Q: What surface of the target does this nanobody cover? The target is an RHS repeat domain-containing protein from Pasteurellaceae, possibly just one domain of it.

Target sequence: MQNSDNPTACTTLCTAPDGTTTEFIRNQYGLLTEVKSTVGQRQQLEQFHYDPQHRLTEALDSEQRRIQLGYDDKDRLSRFTNGRGYQWQYGYNAQHKLSRINRPN

Starting nanobody: QLQLVESGGGLVQPGGSLRLSCEASGSVSNIFYTAWYRQAPGKQRELVATIMINGSTDYADSVKGRFTISRDNAKNTVYLQMNSLRPEDTAIYYCAALYSEGDGLRPHWGKGTPVTVSS

Computed backbone of the complex, before any changes:
């Protein structure tokens, strides 16, 4: 039975018990770039974009809400913008542990 | 390496309650964003609720006041408490997360847990 009920182990295509098919599309570096669900003739798409250092910088959900991510010079997440446009900023201590969160007002 | 496992789905009568769990297993640093999605047969996948690492939450209008998203950091588990369930809440519920994996964030999706609300 290839209808794996573990989508994280699925490399290209999973079929859910209700017949929904989900494709996990990866780029040449193995990074997830799209999740495409198909039920009959309807399709939904989540998209993920990466910078040249292969870090996730943007995610778009099926309703086109956009999450944006920015990184500091040590490759740690330093900015996060959610789908409503609110932005958090993150700071780290000398042990590289999250030590500061600046919240949107 | 990382797995997201949903549980807690099932059959429930209208007006009932269920609590869904999304457990992250494996080596994780921080989970910055967790979302619950749902997809009913023949319908588009809908964002239901989100929780940020600082605890900030957001909800779809269709579930606001009935559903509560929460997180237990000690267990690396995000919950969706669903109260006052209606037949239109029937769907497969998926969790998705963004979390640190070395030098960046990676998206992960669970396999889904079915919820049926019917009399």
């Amino acid at each position: 039975m290839q209808n794996s009920d573990n989508p994280t182990a699925c490399t290209t295509l999973c079929t859910a018990p209700d017949g929904t098919t989900t494709e996990f599309i990866r780029n040449q570096y193995g990074l997830l770039t799209e999740v495409k669900s198909t039920v009959g003739q309807r399709q939904q798409l989540e998209q993920f974009h990466y910078d040249p250092q292969h870090r996730l910088t943007e995610a778009l959900d099926s309703e086109q809400r956009r999450i944006q991510l920015g990184y500091d010079d040590k490759d740690r997440l330093s900015r996060f913008t959610n789908g409503r446009g609110y932005q958090w900023q993150y700071g780290y201590n000398a042990q590289h542990k999250l030590s500061r969160i600046n919240r949107p007002n | 390496q990382l797995q997201l496992v949903e549980s807690g789905g099932g059959l429930v009568q209208p007006g009932g309650s269920l609590r869904l769990s999304c457990e992250a297993s494996g080596s994780v640093s921080n989970i910055f964003y967790t979302a619950w999605y749902r997809q009913a047969p023949g319908k588009q996948r809908e964002l239901v609720a989100t929780i940020m690492i600082n605890g900030s939450t957001d909800y779809a209008d269709s579930v606001k006041g009935r559903f509560t998203i929460s997180r237990d950091n000690a267990k690396n588990t995000v919950y969706l408490q669903m109260n006052s369930l209606r037949p239109e809440d029937t769907a497969i519920y998926y969790c998705a997360a963004l979390y640190s994996e070395g030098d960046g964030l990676r998206p992960h999706w669970g396999k889904g847990t079915p919820v049926t609300v019917s009399s």

A: It covers a broad run of strands and their connecting loops, where aromatic and aliphatic side chains lie among charged ones. All structures and binding outcomes here are computer predictions, not measurements. Residues are numbered sequentially along each chain, without an antibody scheme, and each variant is compared with its parent, the best design so far.

Q: The binder's Ile53, in CDR2, rests against target Tyr90. What does Ile53Ser do to predicted affinity?

A: It lowers it, and no reliable binding pose emerges. Serine is probably too small and polar to cover the aromatic ring.

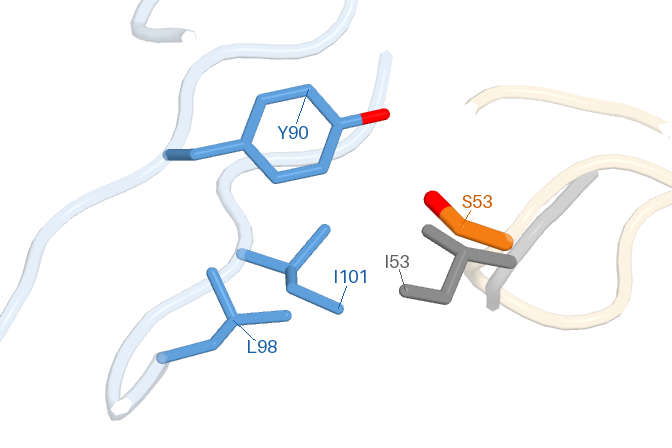
Ile53Ser laid onto the parent's pose, with the old side chain gray, the new one orange, and target Tyr90, Leu98 and Ile101 blue. In every panel, a dashed line is a polar contact in that particular model; the text follows the consensus of the predictions, so the two can differ.

Q: Is binding expected to improve with Ile53Thr, at that same Tyr90 contact?

A: No, it is predicted to worsen, and the pose is again uncertain. Threonine keeps isoleucine's branching, so the missing ingredient may be nonpolar surface.

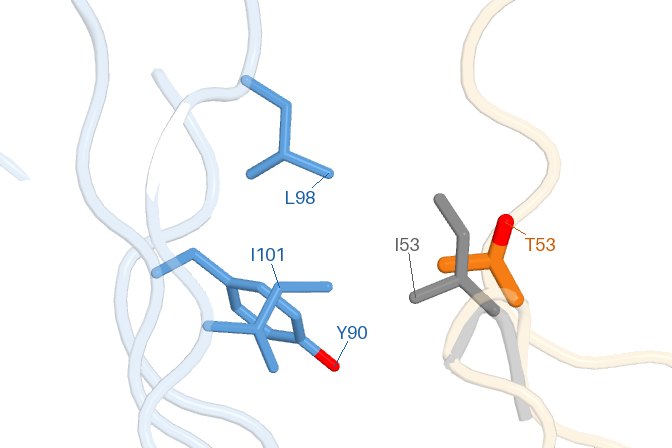
Ile53Thr laid onto the parent's pose, near target Tyr90, Leu98 and Ile101.

Q: Binder Met52 lies against target Phe80 and Trp88. Is Met52Trp likely to make the nanobody stickier?

A: No, likely less sticky. The variant cannot be placed with confidence, perhaps because a rigid indole does not fit where flexible methionine does.

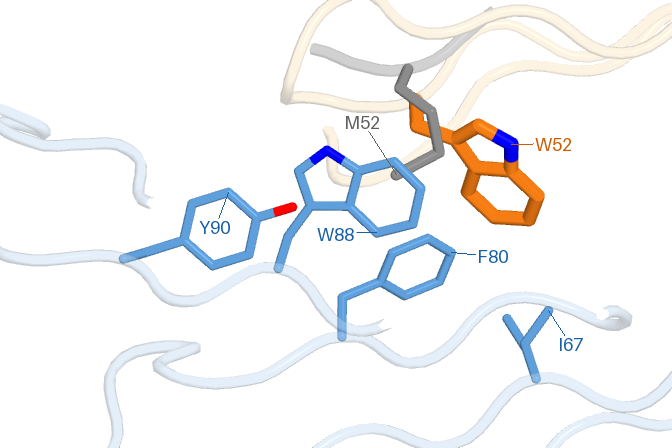
Met52Trp with target Ile67, Phe80, Trp88 and Tyr90.

Q: In CDR3, Gly104 only grazes target Tyr71 and Asp75. Does the modelled binder attach better after Gly104Pro?

A: Yes, it is predicted to attach far better, and this variant becomes the parent. The proline has no consistent target contact. Binder Ile53 gains one with target Leu98, while binder Leu105 loses one with target Leu69. That exchange hardly explains the gain, but proline may hold the loop in a suitable shape.

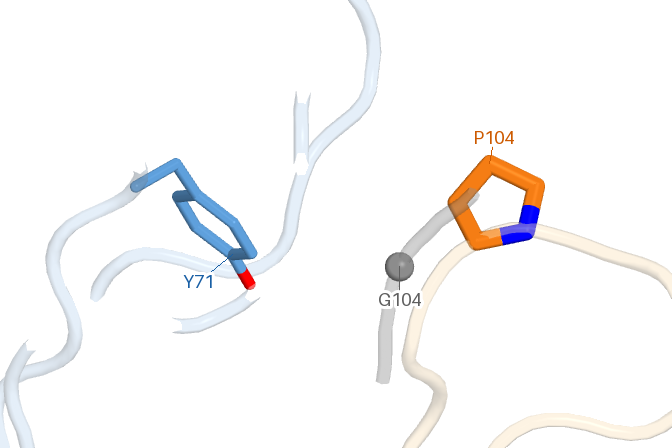
Gly104Pro beside target Tyr71.

Q: Binder Arg106 touches target Leu31 and hydrogen-bonds to the backbone of target His54. Would skipping Arg106Phe mean missing a better binder?

A: No, predicted binding falls sharply. Phenylalanine finds no lasting contact and its ring cannot supply that hydrogen bond, which may account for the loss.

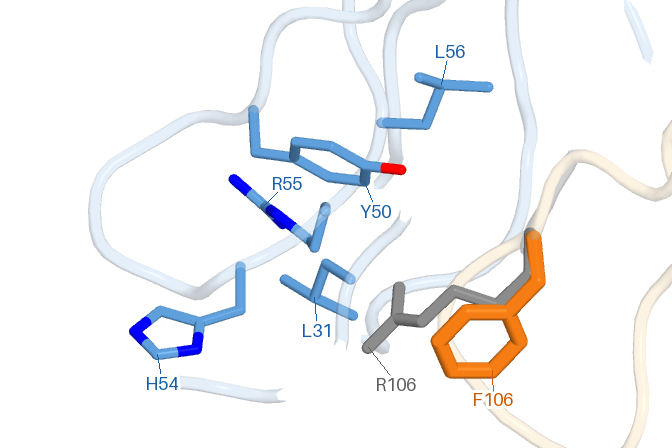
Arg106Phe with target Leu31, Tyr50, His54, Arg55 and Leu56.

Q: Asn54 in CDR2 meets target Ile101. Tell me what Asn54Arg does to computed affinity.

A: It lowers it greatly. The arginine still meets Ile101, and adds packing and a backbone hydrogen bond with target Arg103, but this brings two positive charges together. The pose shifts and binder Ile53 leaves target Tyr90. Repulsion and lost packing plausibly outweigh the additions.

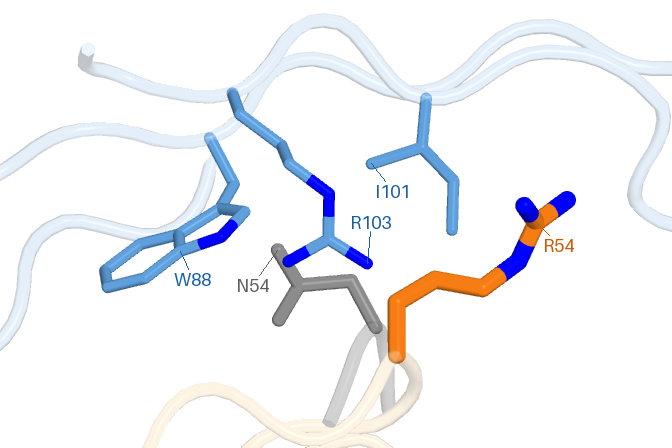
Asn54Arg with target Trp88, Ile101 and Arg103.

Q: Tyr33 in CDR1 sits against target Ile67 and Phe80. Does the nanobody bind better with Tyr33Met?

A: No, the prediction is far worse, with no dependable pose. A flexible chain may be a poor substitute for a broad ring on this hydrophobic patch.

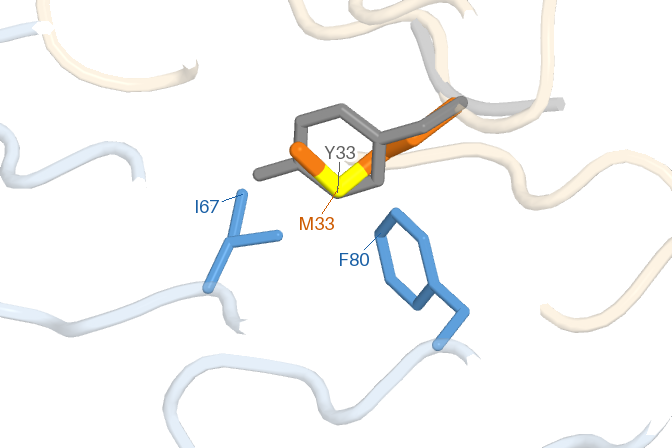
Tyr33Met placed on the parent's pose, beside target Ile67 and Phe80.

Q: Its neighbor Phe32 contacts target Leu77 and Tyr90. Is Phe32Ile likely to make the binder stickier?

A: No, likely much less sticky, and its placement is unresolved. Isoleucine is hydrophobic too, so the ring's reach or flat face seems to matter.

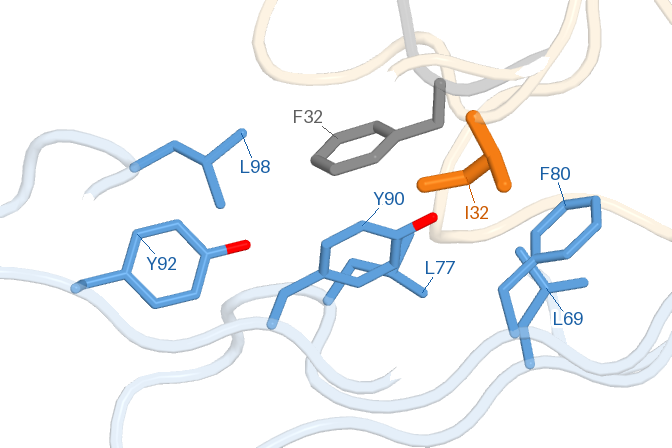
Phe32Ile overlaid on the parent's pose, with target residues including Leu77, Phe80 and Tyr90.

Q: In the current parent, binder Ile53 touches both Tyr90 and Leu98 of the target. Does it attach better after Ile53Phe?

A: No, it is predicted to attach far less well, without a settled pose. Serine, threonine and phenylalanine all falling short suggests a need for both hydrophobicity and a particular size.

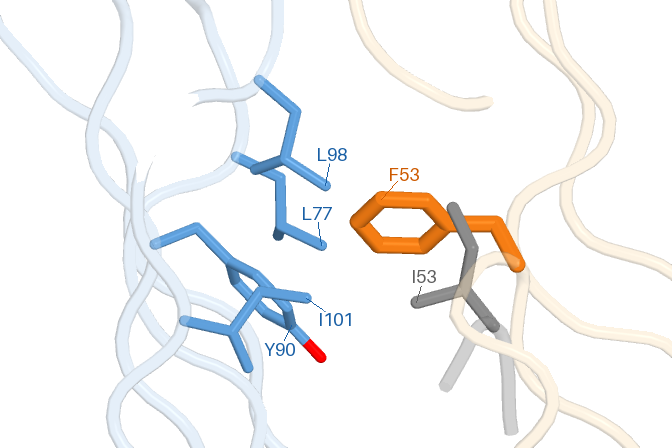
Ile53Phe with target Leu77, Tyr90, Leu98 and Ile101.

Q: Pro107 in CDR3 nestles against target Leu32, Phe48 and Leu56. If I leave out Pro107Trp, do I miss a better binder?

A: No, computed binding declines steeply. Tryptophan keeps Phe48 and Leu56 but loses Leu32. Binder Leu98 picks up target Leu69, and binder Leu47 parts from target Arg65. The substitution may sacrifice both a compact fit and proline's restraint on the loop.

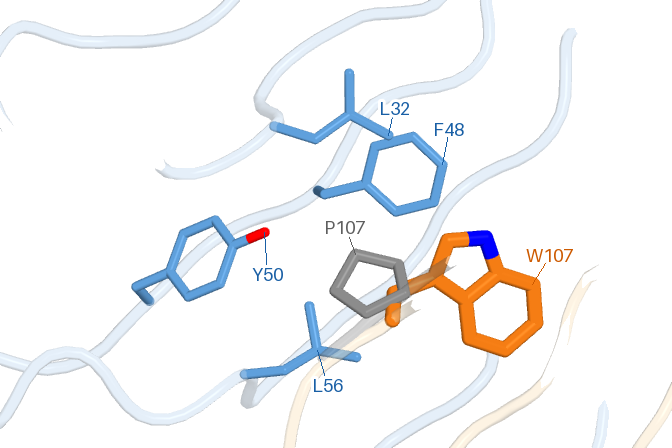
Pro107Trp with target Leu32, Phe48, Tyr50 and Leu56.

Q: Back at binder Met52, against target Phe80 and Trp88, what does Met52Leu do to affinity?

A: It lowers predicted affinity by a wide margin. Leucine still touches both rings, while binder Leu98 loses target Phe80 and binder Gln44 gains target Arg42. These contacts do not readily explain so large a drop. Since tryptophan also fares poorly, methionine's slender, unbranched shape may be what fits.

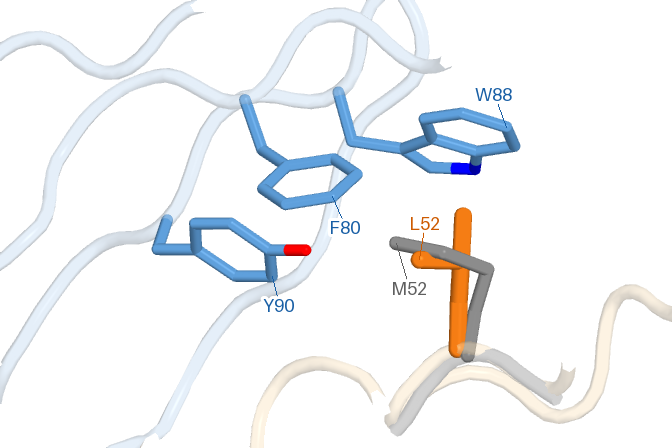
Met52Leu with target Phe80, Trp88 and Tyr90.

Q: Is binding better with Phe32Met, which replaces the binder's ring on target Leu77 and Tyr90?

A: No, it is expected to be far worse, and no trustworthy pose appears. Neither branched isoleucine nor flexible methionine stands in for phenylalanine, which strengthens the case for a ring.

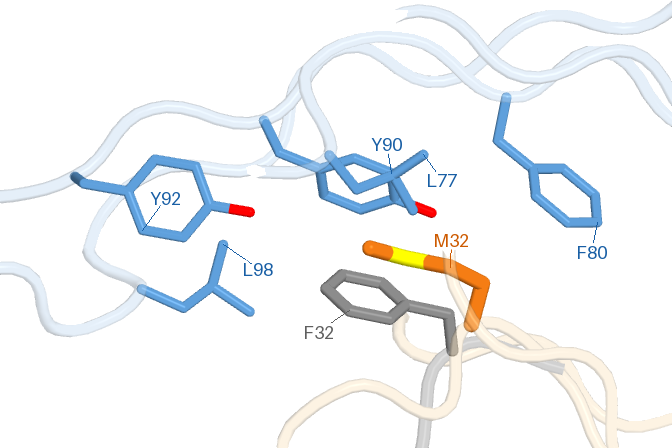
Phe32Met set onto the parent's pose, with target Leu77, Phe80, Tyr90, Tyr92 and Leu98.

Q: Is Tyr33Leu, at the contact with target Ile67 and Phe80, likely to make the binder stickier?

A: No, likely far less sticky, with its position on the target left in doubt. Like methionine, leucine probably lacks the flat surface that tyrosine offers.

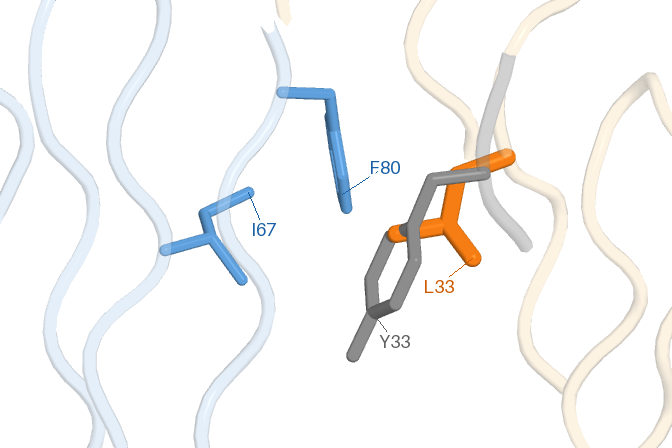
Tyr33Leu beside target Ile67 and Phe80.

Q: Binder Asp103 lies near target Asp75 in the starting design, though it has no stable contact in the parent. Does the nanobody attach better after Asp103Gly?

A: Yes, modelled attachment improves, and Asp103Gly joins Gly104Pro in the parent. Glycine only brushes Asp75, but binder Pro104 now settles against target Tyr71 and Asp75, and binder Leu105 regains target Leu69. Glycine's backbone freedom may let the loop seat more closely, and removing a negative charge could also help.

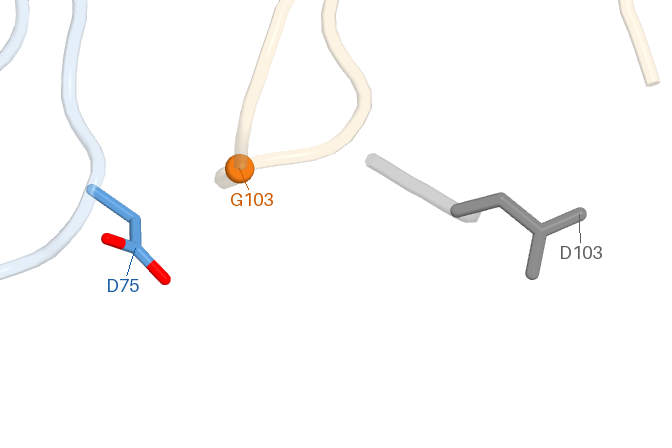
Asp103Gly near target Asp75, with the earlier binder laid onto the new pose.

Q: Ser56 in CDR2 just skims target Trp88. Would dropping Ser56Thr from the panel cost me a better binder?

A: No, predicted binding is about the same, so the parent keeps serine. Threonine makes fuller contact with Trp88, and binder Arg45 adds a hydrogen bond to the backbone of target Val35. Extra contacts do not necessarily bring an advantage.

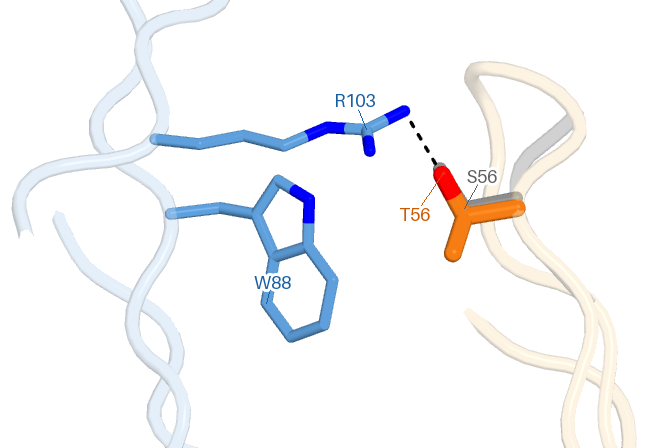
Ser56Thr with target Trp88 and Arg103.

Q: The parent's Gly103 lightly touches target Asp75. What does Gly103Ser do to expected affinity?

A: It lowers it. Serine has no persistent contact, and binder Pro104 loses target Tyr71. Also gone are the packing between the two chains' Gln44 residues and a backbone hydrogen bond from binder Tyr59 to target Arg84. Because uncharged serine also trails glycine, flexibility or small size probably matters beyond charge.

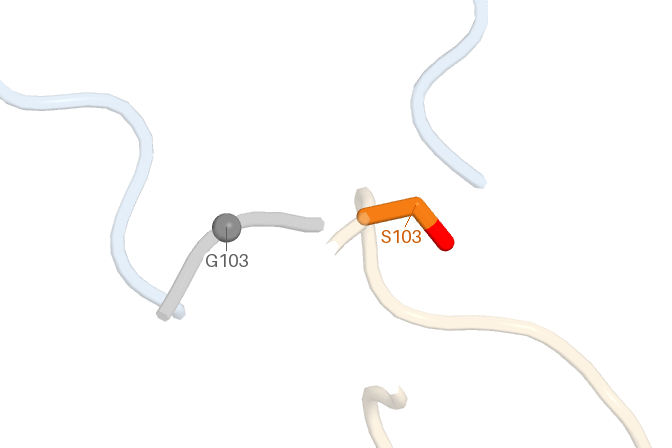
Gly103Ser with the parent laid onto the new pose and no target residue near enough to draw.

Q: Binder Leu105 lies on target Leu69 and Leu77 and makes a backbone hydrogen bond to target Tyr71. Does Leu105Trp bind better?

A: No, far worse by prediction, and the complex has no well-defined arrangement. The indole may be too bulky for the space beside those leucines.

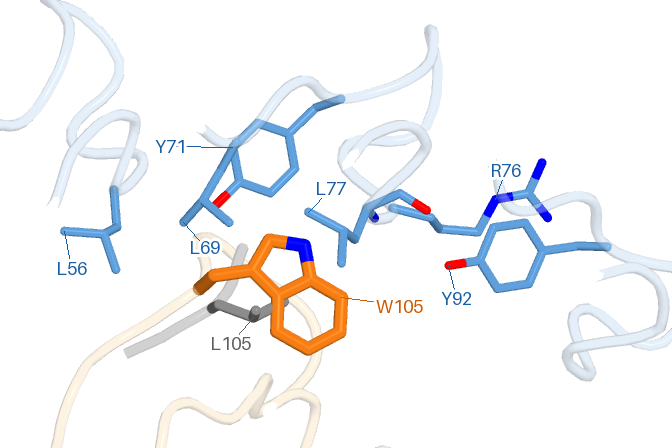
Leu105Trp superimposed on the parent's pose, with target residues including Leu69, Tyr71 and Leu77.

Q: Glu101 in CDR3 has no regular contact with the target. Is Glu101Arg likely to make the binder stickier?

A: Yes, likely stickier, and the substitution is carried forward. Arginine has no regular contact either, although binder Tyr37 gains a hydrogen bond to target Asp61. Local contacts leave the result unexplained; an effect on loop shape or longer-range electrostatics is possible.

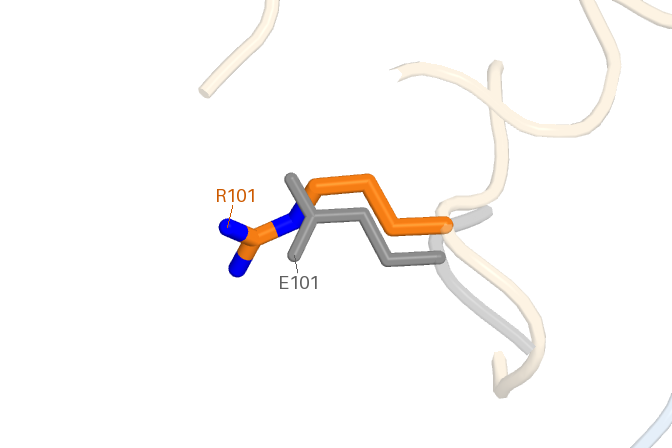
Glu101Arg, with no target residue close enough to show.

Q: Binder Leu105 still holds target Leu69 and Leu77, with its backbone bonded to Tyr71. Does the nanobody attach better after Leu105Tyr?

A: No, it is predicted to attach much less well. Tyrosine keeps only Leu77. Binder Leu98 trades target Ile67 and Phe80 for Leu56, and binder Tyr37 loses its packing against target Asp61. As with tryptophan, a large ring seems to disturb a site that suits leucine.

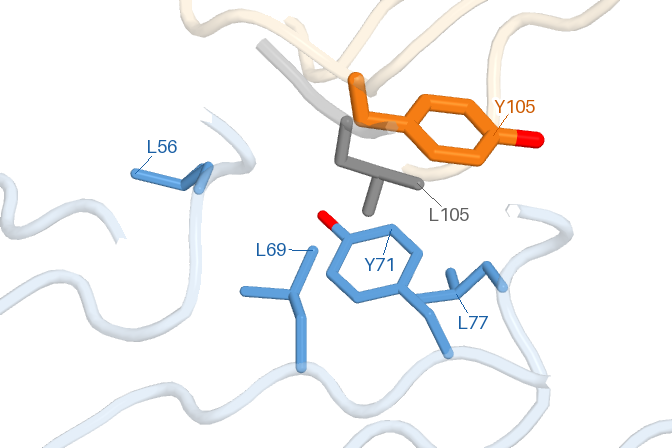
Leu105Tyr with target Leu56, Leu69, Tyr71 and Leu77.

Q: Which design ranks highest overall?

A: The one carrying Glu101Arg, Asp103Gly and Gly104Pro. Its predicted binding is far better than that of the start, and its interface is modelled with confidence.

Its sequence is: QLQLVESGGGLVQPGGSLRLSCEASGSVSNIFYTAWYRQAPGKQRELVATIMINGSTDYADSVKGRFTISRDNAKNTVYLQMNSLRPEDTAIYYCAALYSRGGPLRPHWGKGTPVTVSS

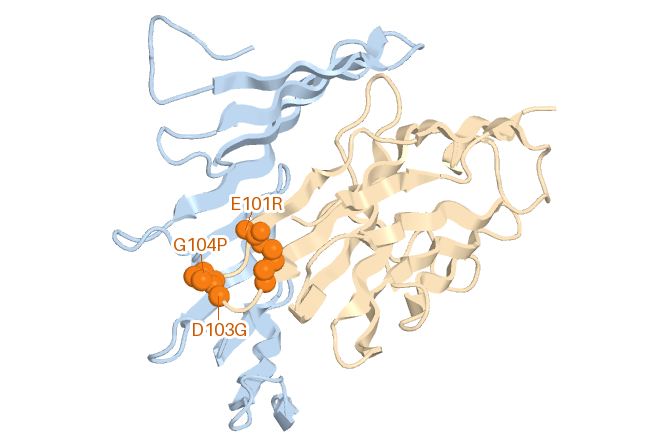
The whole final complex, with the target pale blue, the binder pale orange, and side chains that differ from the start as orange spheres.

Q: What does this target want from a binder?

A: The predictions favor closely fitted hydrophobic side chains. In CDR1, that means aromatic rings: Phe32 on target Leu77, Tyr90 and Leu98, and Tyr33 on target Ile67 and Phe80. In CDR2, they favor slender Met52 on target Phe80 and Trp88, and medium-sized Ile53 on target Tyr90 and Leu98.

In CDR3, they favor Leu105 on target Leu69 and Leu77, Arg106 by target Leu31, and compact Pro107 on target Leu32 and Phe48. Just before these, Gly103 and Pro104 probably help by shaping the loop, and arginine is preferred to glutamate at 101.

Other modelled contacts are untested by substitution. Binder Arg45 and Asp58 form salt bridges with target Glu46 and Arg84, respectively, and framework Trp109 covers target Phe24, Val35 and Glu46.

On the binder, the predictions argue against aliphatic replacements at 32 and 33, small polar residues at 53, leucine at 52, and aromatic rings at 52, 53 and 105 through 107. They also disfavor arginine at 54, where it faces the target's own positive charge.